User: A phenylalanine on a loop stands out at a site on the phage gp6-like head-tail connector protein from Sphingobium, the target for this 72-residue minibinder.

Target: MAALVDLDEMKIQLRMLSGDFDAEINTWITTAHARIVRHIKATDEAIAEMSEIDRAALKVAEILAVKALFEGDKDAPMTGAVLTVLHDFRDPSMA

Starting binder: SPRLSEEDARQLRNVLKLYRQRPENSPDGGRPLLTALEFMPASRGREEARRRIEAATTREERIRAFEDYINQ

Backbone model:
Amino acid sequence: MAALVDLDEMKIQLRMLSGDFDAEINTWITTAHARIVRHIKATDEAIAEMSEIDRAALKVAEILAVKALFEGDKDAPMTGAVLTVLHDFRDPSMA
Amino acid sequence: SPRLSEEDARQLRNVLKLYRQRPENSPDGGRPLLTALEFMPASRGREEARRRIEAATTREERIRAFEDYINQ
């Protein structure tokens, strides 16, 4: 499964410019992506066919989810902010 | 200024939380903590934290040195 945010971009978002935690950040990216796609019940194919605007919104959700993991939020990765972004994606039939 | 900004202190606390998730037997020698210090403004406190982390023989000692720096 291919996440929407890559490691280098996520490192900029976290201010983690050294490579010391690359493995941990990659694990969080993978975790966040898996949780998001499970939540919206989408396949990678369905995501690839979305508009650029919709994929950008999902990418924001991934970034927020990883930031929440980094900051130790008790609700991470699926915080209220993440769920708010995902609200319109719960029906993959494109309602 | 020798005092950490609120933003820098928060960053270091997040680095420490991430570091605590490593296995206790991780053979990193405290390198992630030392690297994080290098991004902070030069100060006597930073150099003392580096010295303590480099001299430490246990992960707990390295963490305590880093925490002491954050809380100064």

How are the mutants judged?

Model: Each is compared with the parent sequence, meaning the best design so far. All structures and binding outcomes here are computed rather than measured.

User: What does P32H do in the binder's second helix?

Model: It is predicted to impair binding. Neither the starting binder nor this mutant has a reliable placement on the target, so contacts cannot explain the difference.

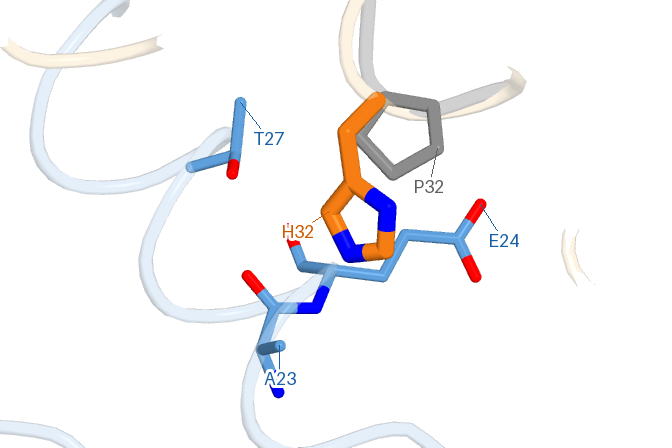
P32H near target Ala23, Glu24 and Thr27, with the old binder overlaid on the new pose, the old side chain gray, the new one orange and target residues blue. Here and below, any dashes link polar atoms that lie close in one sampled model; a bond that most other predictions lack is treated as absent in the text.

User: And L18Y, in the first helix?

Model: This mutant is a poorer predicted binder. Its placement is also uncertain, which leaves the cause open.

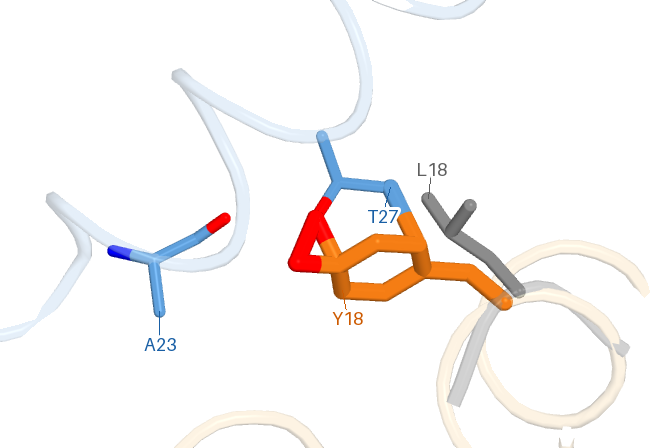
L18Y near target Ala23 and Thr27, with the old binder overlaid on the new pose.

User: What about Q11W, in the same helix?

Model: Predicted affinity rises, and Q11W enters the parent sequence. The binder now has a well-defined placement, with Trp11 hydrogen bonding to the backbone of target Leu14 and resting against Arg15, Met16 and Phe70. Tryptophan offers a broad nonpolar face along with a hydrogen bond donor, which probably anchors the helix as glutamine could not.

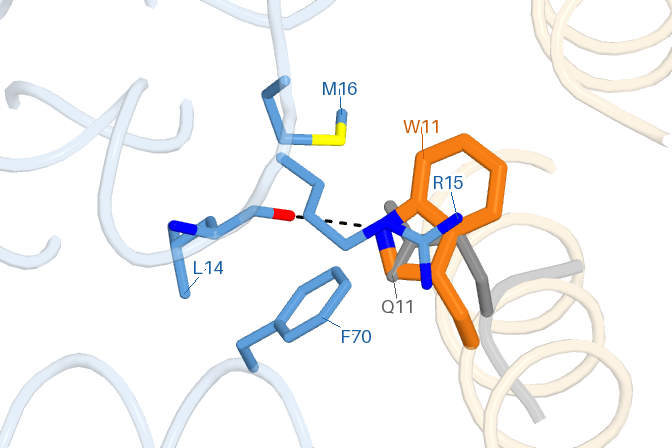
Q11W with target Leu14, Arg15, Met16 and Phe70.

User: How does T35K fare in the second helix?

Model: It is predicted to be neutral, so Thr35 stays. Threonine grazes target Ser18 and Asp20, while lysine grazes only Ser18. Elsewhere, binder Arg22 gains a salt bridge to target Asp20 and binder Phe39 meets target Arg15, with no net benefit.

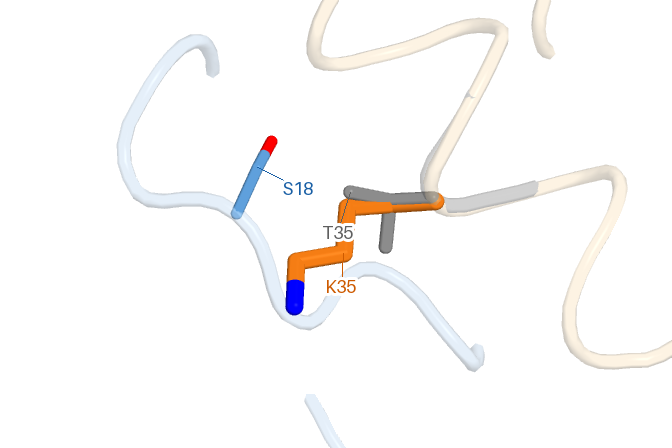
T35K beside target Ser18, with the old binder overlaid on the new pose.

User: What happens with V15D, in the first helix?

Model: It is computed to be strongly unfavorable. Binder Val15 lightly contacts target Met16, Phe21 and Phe70, whereas the mutant cannot be placed reliably. Burying a charge among those nonpolar side chains is likely to be costly.

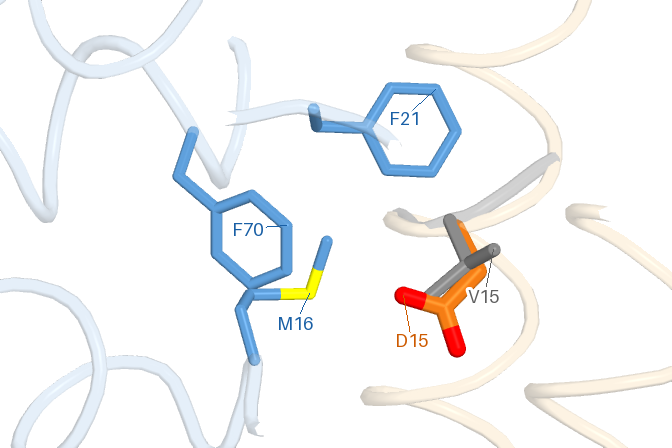
V15D overlaid on the earlier pose, with target Met16, Phe21 and Phe70.

User: And D8E, earlier in that helix?

Model: Predicted affinity falls. Binder Asp8 forms a salt bridge with target Arg15, and with glutamate the docking becomes uncertain. Since the charge is unchanged, side-chain length seems to matter.

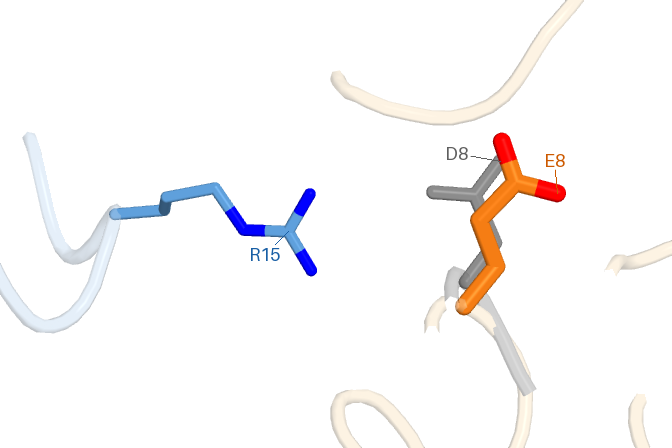
D8E with target Arg15.

User: What does W11D do?

Model: The replacement is predicted to be deleterious. It removes the ring that lies against target Arg15, Met16 and Phe70, and no clear binding arrangement remains. Aspartate also cannot donate tryptophan's hydrogen bond to the target Leu14 backbone.

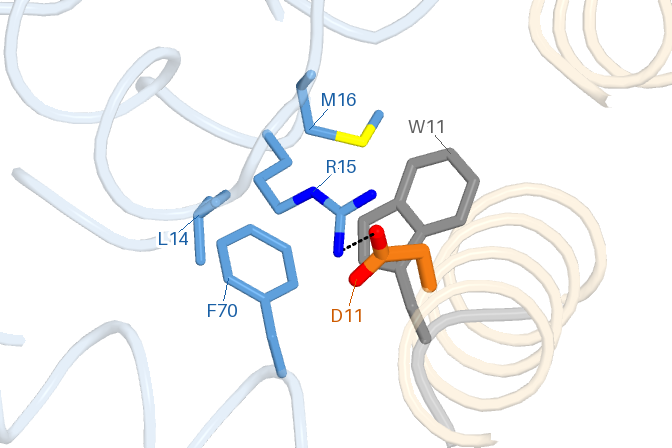
W11D with target Leu14, Arg15, Met16 and Phe70.

User: How about P32I?

Model: It is predicted to impair binding severely. In the parent sequence, Pro32 sits against target Asp20 and Phe21, but the mutant has no dependable placement. Proline's compact ring or its backbone constraint may be important, which would also fit the histidine result.

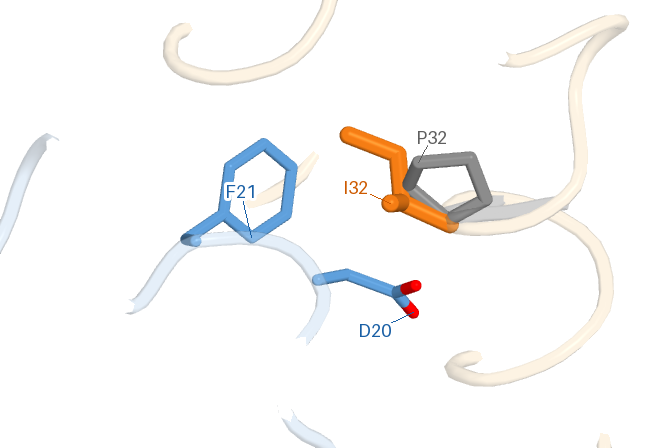
P32I overlaid on the earlier pose, with target Asp20 and Phe21.

User: What comes of V15T?

Model: Predicted affinity is about unchanged, and Val15 is kept. Valine's light contacts give way to threonine resting on target Phe21, which binder Tyr19 now meets too. Threonine is uncharged and shaped like valine, which may explain the tolerance.

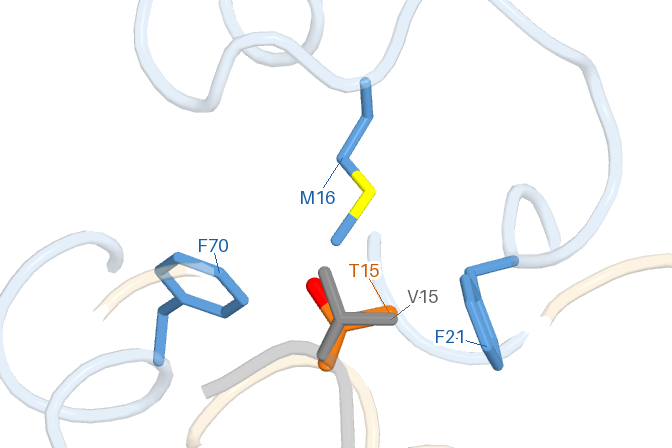
V15T with target Met16, Phe21 and Phe70.

User: And L18F?

Model: This is a much poorer predicted binder. Binder Leu18 nestles against target Phe21, Glu24 and Trp28, and with phenylalanine the docking is unresolved. A larger, rigid ring probably fits badly here, consistent with the earlier tyrosine mutant.

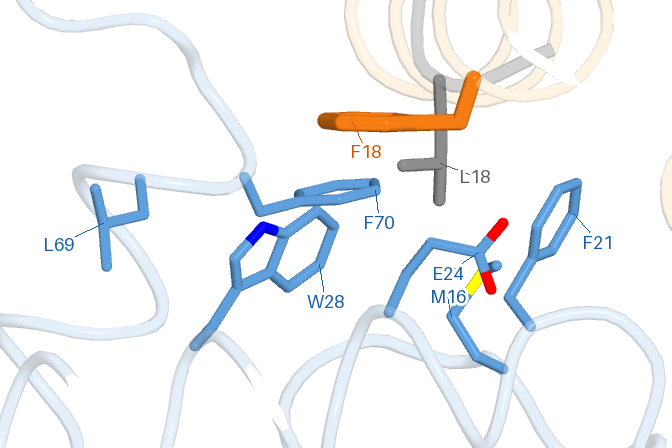
L18F with target Met16, Phe21, Glu24, Trp28, Leu69 and Phe70.

User: What is the outcome for V15H?

Model: It is computed to be unfavorable. Valine's glancing contacts with target Met16, Phe21 and Phe70 give way to an uncertain placement. Taken with aspartate and threonine, this suggests that the position suits a small, uncharged side chain.

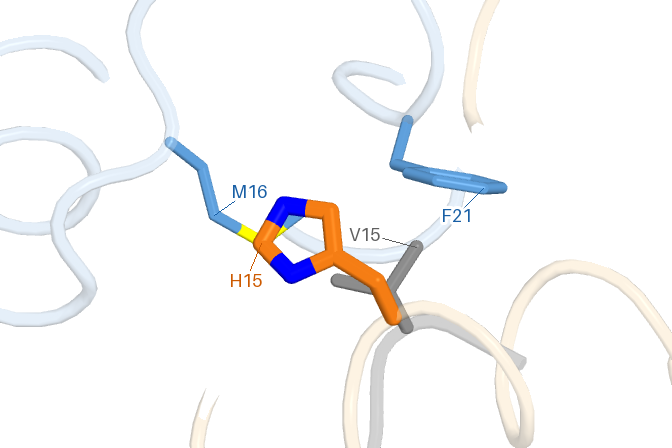
V15H with target Met16 and Phe21.

User: What about K17R, in the first helix?

Model: It is predicted to improve binding, and it joins Q11W in the parent sequence. Lysine only brushes target Glu71 and Gly72, while arginine hydrogen bonds to the backbone of target Phe70. Both are positive, so the gain plausibly comes from arginine's reach and arrangement of donors.

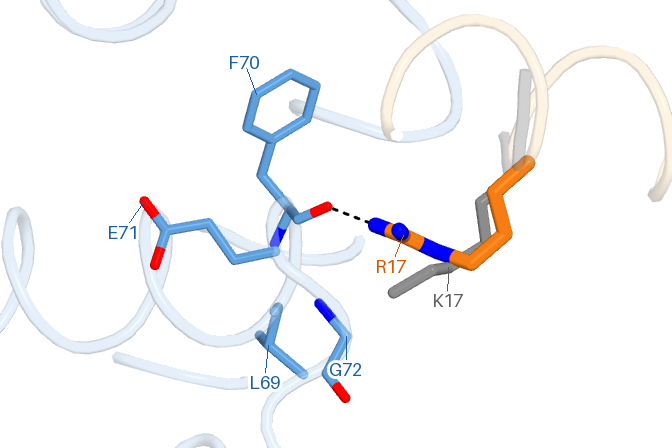
K17R with target Leu69, Phe70, Glu71 and Gly72.

User: And N14R, one helical turn away?

Model: Predicted affinity falls sharply. Binder Asn14 lies against target Phe70. Arginine keeps that contact and engages target Glu71 through packing, a backbone hydrogen bond and a salt bridge. These contacts do not explain the loss, a reminder that added interactions need not make a better design.

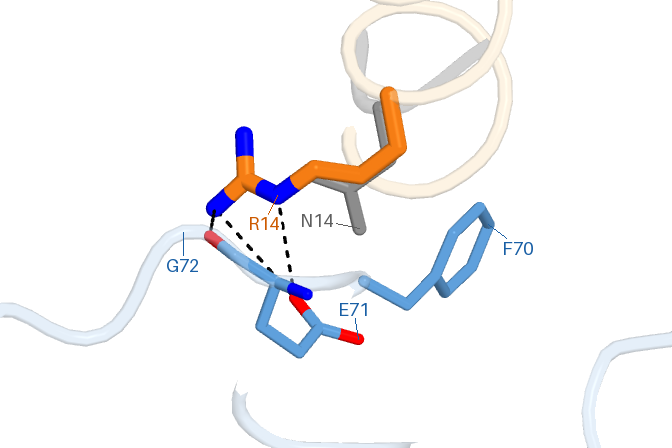
N14R with target Phe70, Glu71 and Gly72.

User: What does F39Q do in the second helix?

Model: It is predicted to be highly beneficial, and it is carried forward. Binder Phe39 leans on target Leu17. Glutamine preserves that contact and adds hydrogen bonds to the backbone of target Arg15 and Leu17. Its amide probably satisfies polar groups along this loop that a phenyl ring cannot.

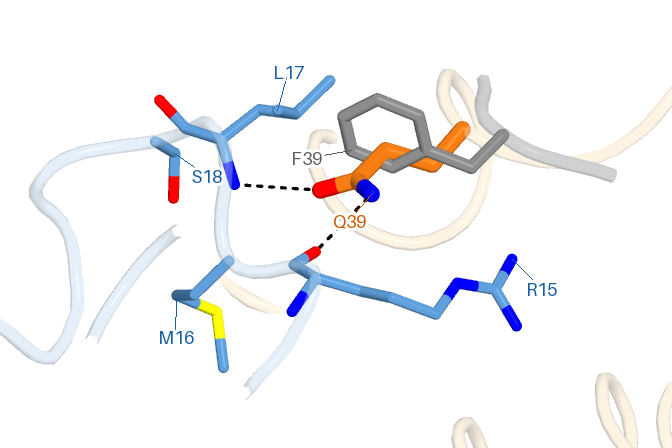
F39Q with target Arg15, Met16, Leu17 and Ser18.

User: How does N14M fare?

Model: The mutant is a poorer predicted binder. Asparagine and methionine both contact target Phe70 and Glu71. Elsewhere, binder Arg10 gains a salt bridge to target Glu71, and binder Arg17 a hydrogen bond to the target Leu69 backbone. Again the contacts leave the loss unexplained, though both replacements at this position are longer than asparagine.

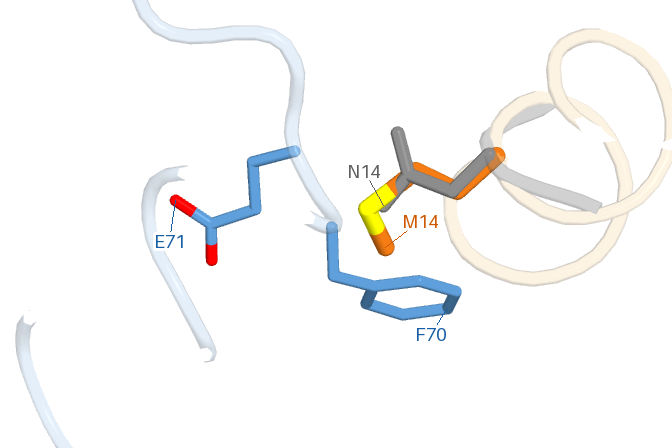
N14M with target Phe70 and Glu71.

User: And W11E?

Model: It is computed to be strongly unfavorable. Tryptophan's hydrogen bond to target Leu14 and its contacts with Arg15, Met16 and Phe70 give way to an unreliable placement. As with aspartate, a negative charge apparently cannot stand in for the ring, even with a target arginine nearby.

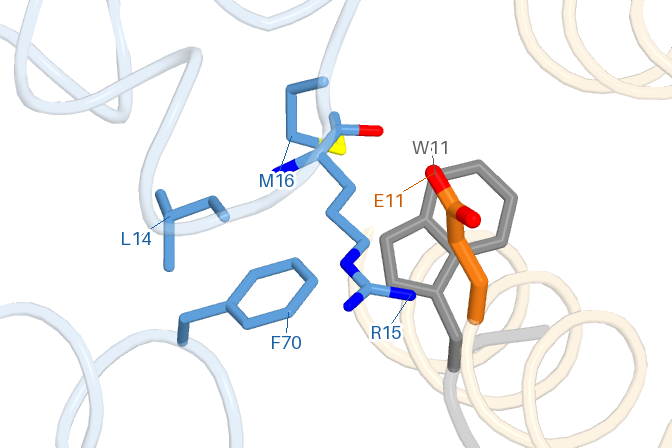
W11E with target Leu14, Arg15, Met16 and Phe70.

User: Which design is best overall?

Model: The one combining Q11W, K17R and F39Q, a far better predicted binder than the start, with a confidently modelled interface.

Final binder: SPRLSEEDARWLRNVLRLYRQRPENSPDGGRPLLTALEQMPASRGREEARRRIEAATTREERIRAFEDYINQ

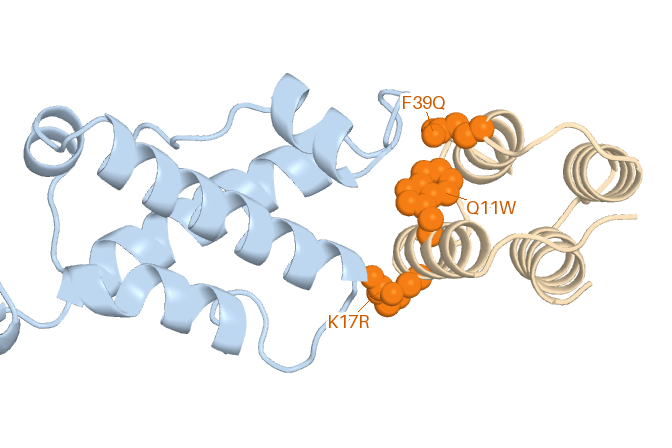
The whole final complex, with the target pale blue, the binder pale orange and the side chains that differ from the start as orange spheres.

User: What does this target want from a binder?

Model: The predictions favor a first helix that covers the target's nonpolar residues. Binder Trp11 supplies a large ring against target Met16 and Phe70, binder Leu18 fits against target Phe21, Trp28 and Phe70, and a small valine or threonine at position 15 sits beside target Phe21. From the second helix, Pro32 meets that same phenylalanine.

Around this core, they favor side chains that hydrogen bond to the target's backbone: binder Gln39 to Arg15 and Leu17, and binder Arg17 to Phe70. Binder Asp8 provides a short acidic partner for target Arg15. In the final model, binder Arg22 and Arg31 also form salt bridges with target Glu24 and Asp20 respectively, although no mutant tests them.

The predictions disfavor acids at binder position 11, aspartate or histidine at 15, aromatic rings at 18, longer side chains at 8 and 14, and histidine or isoleucine in place of Pro32.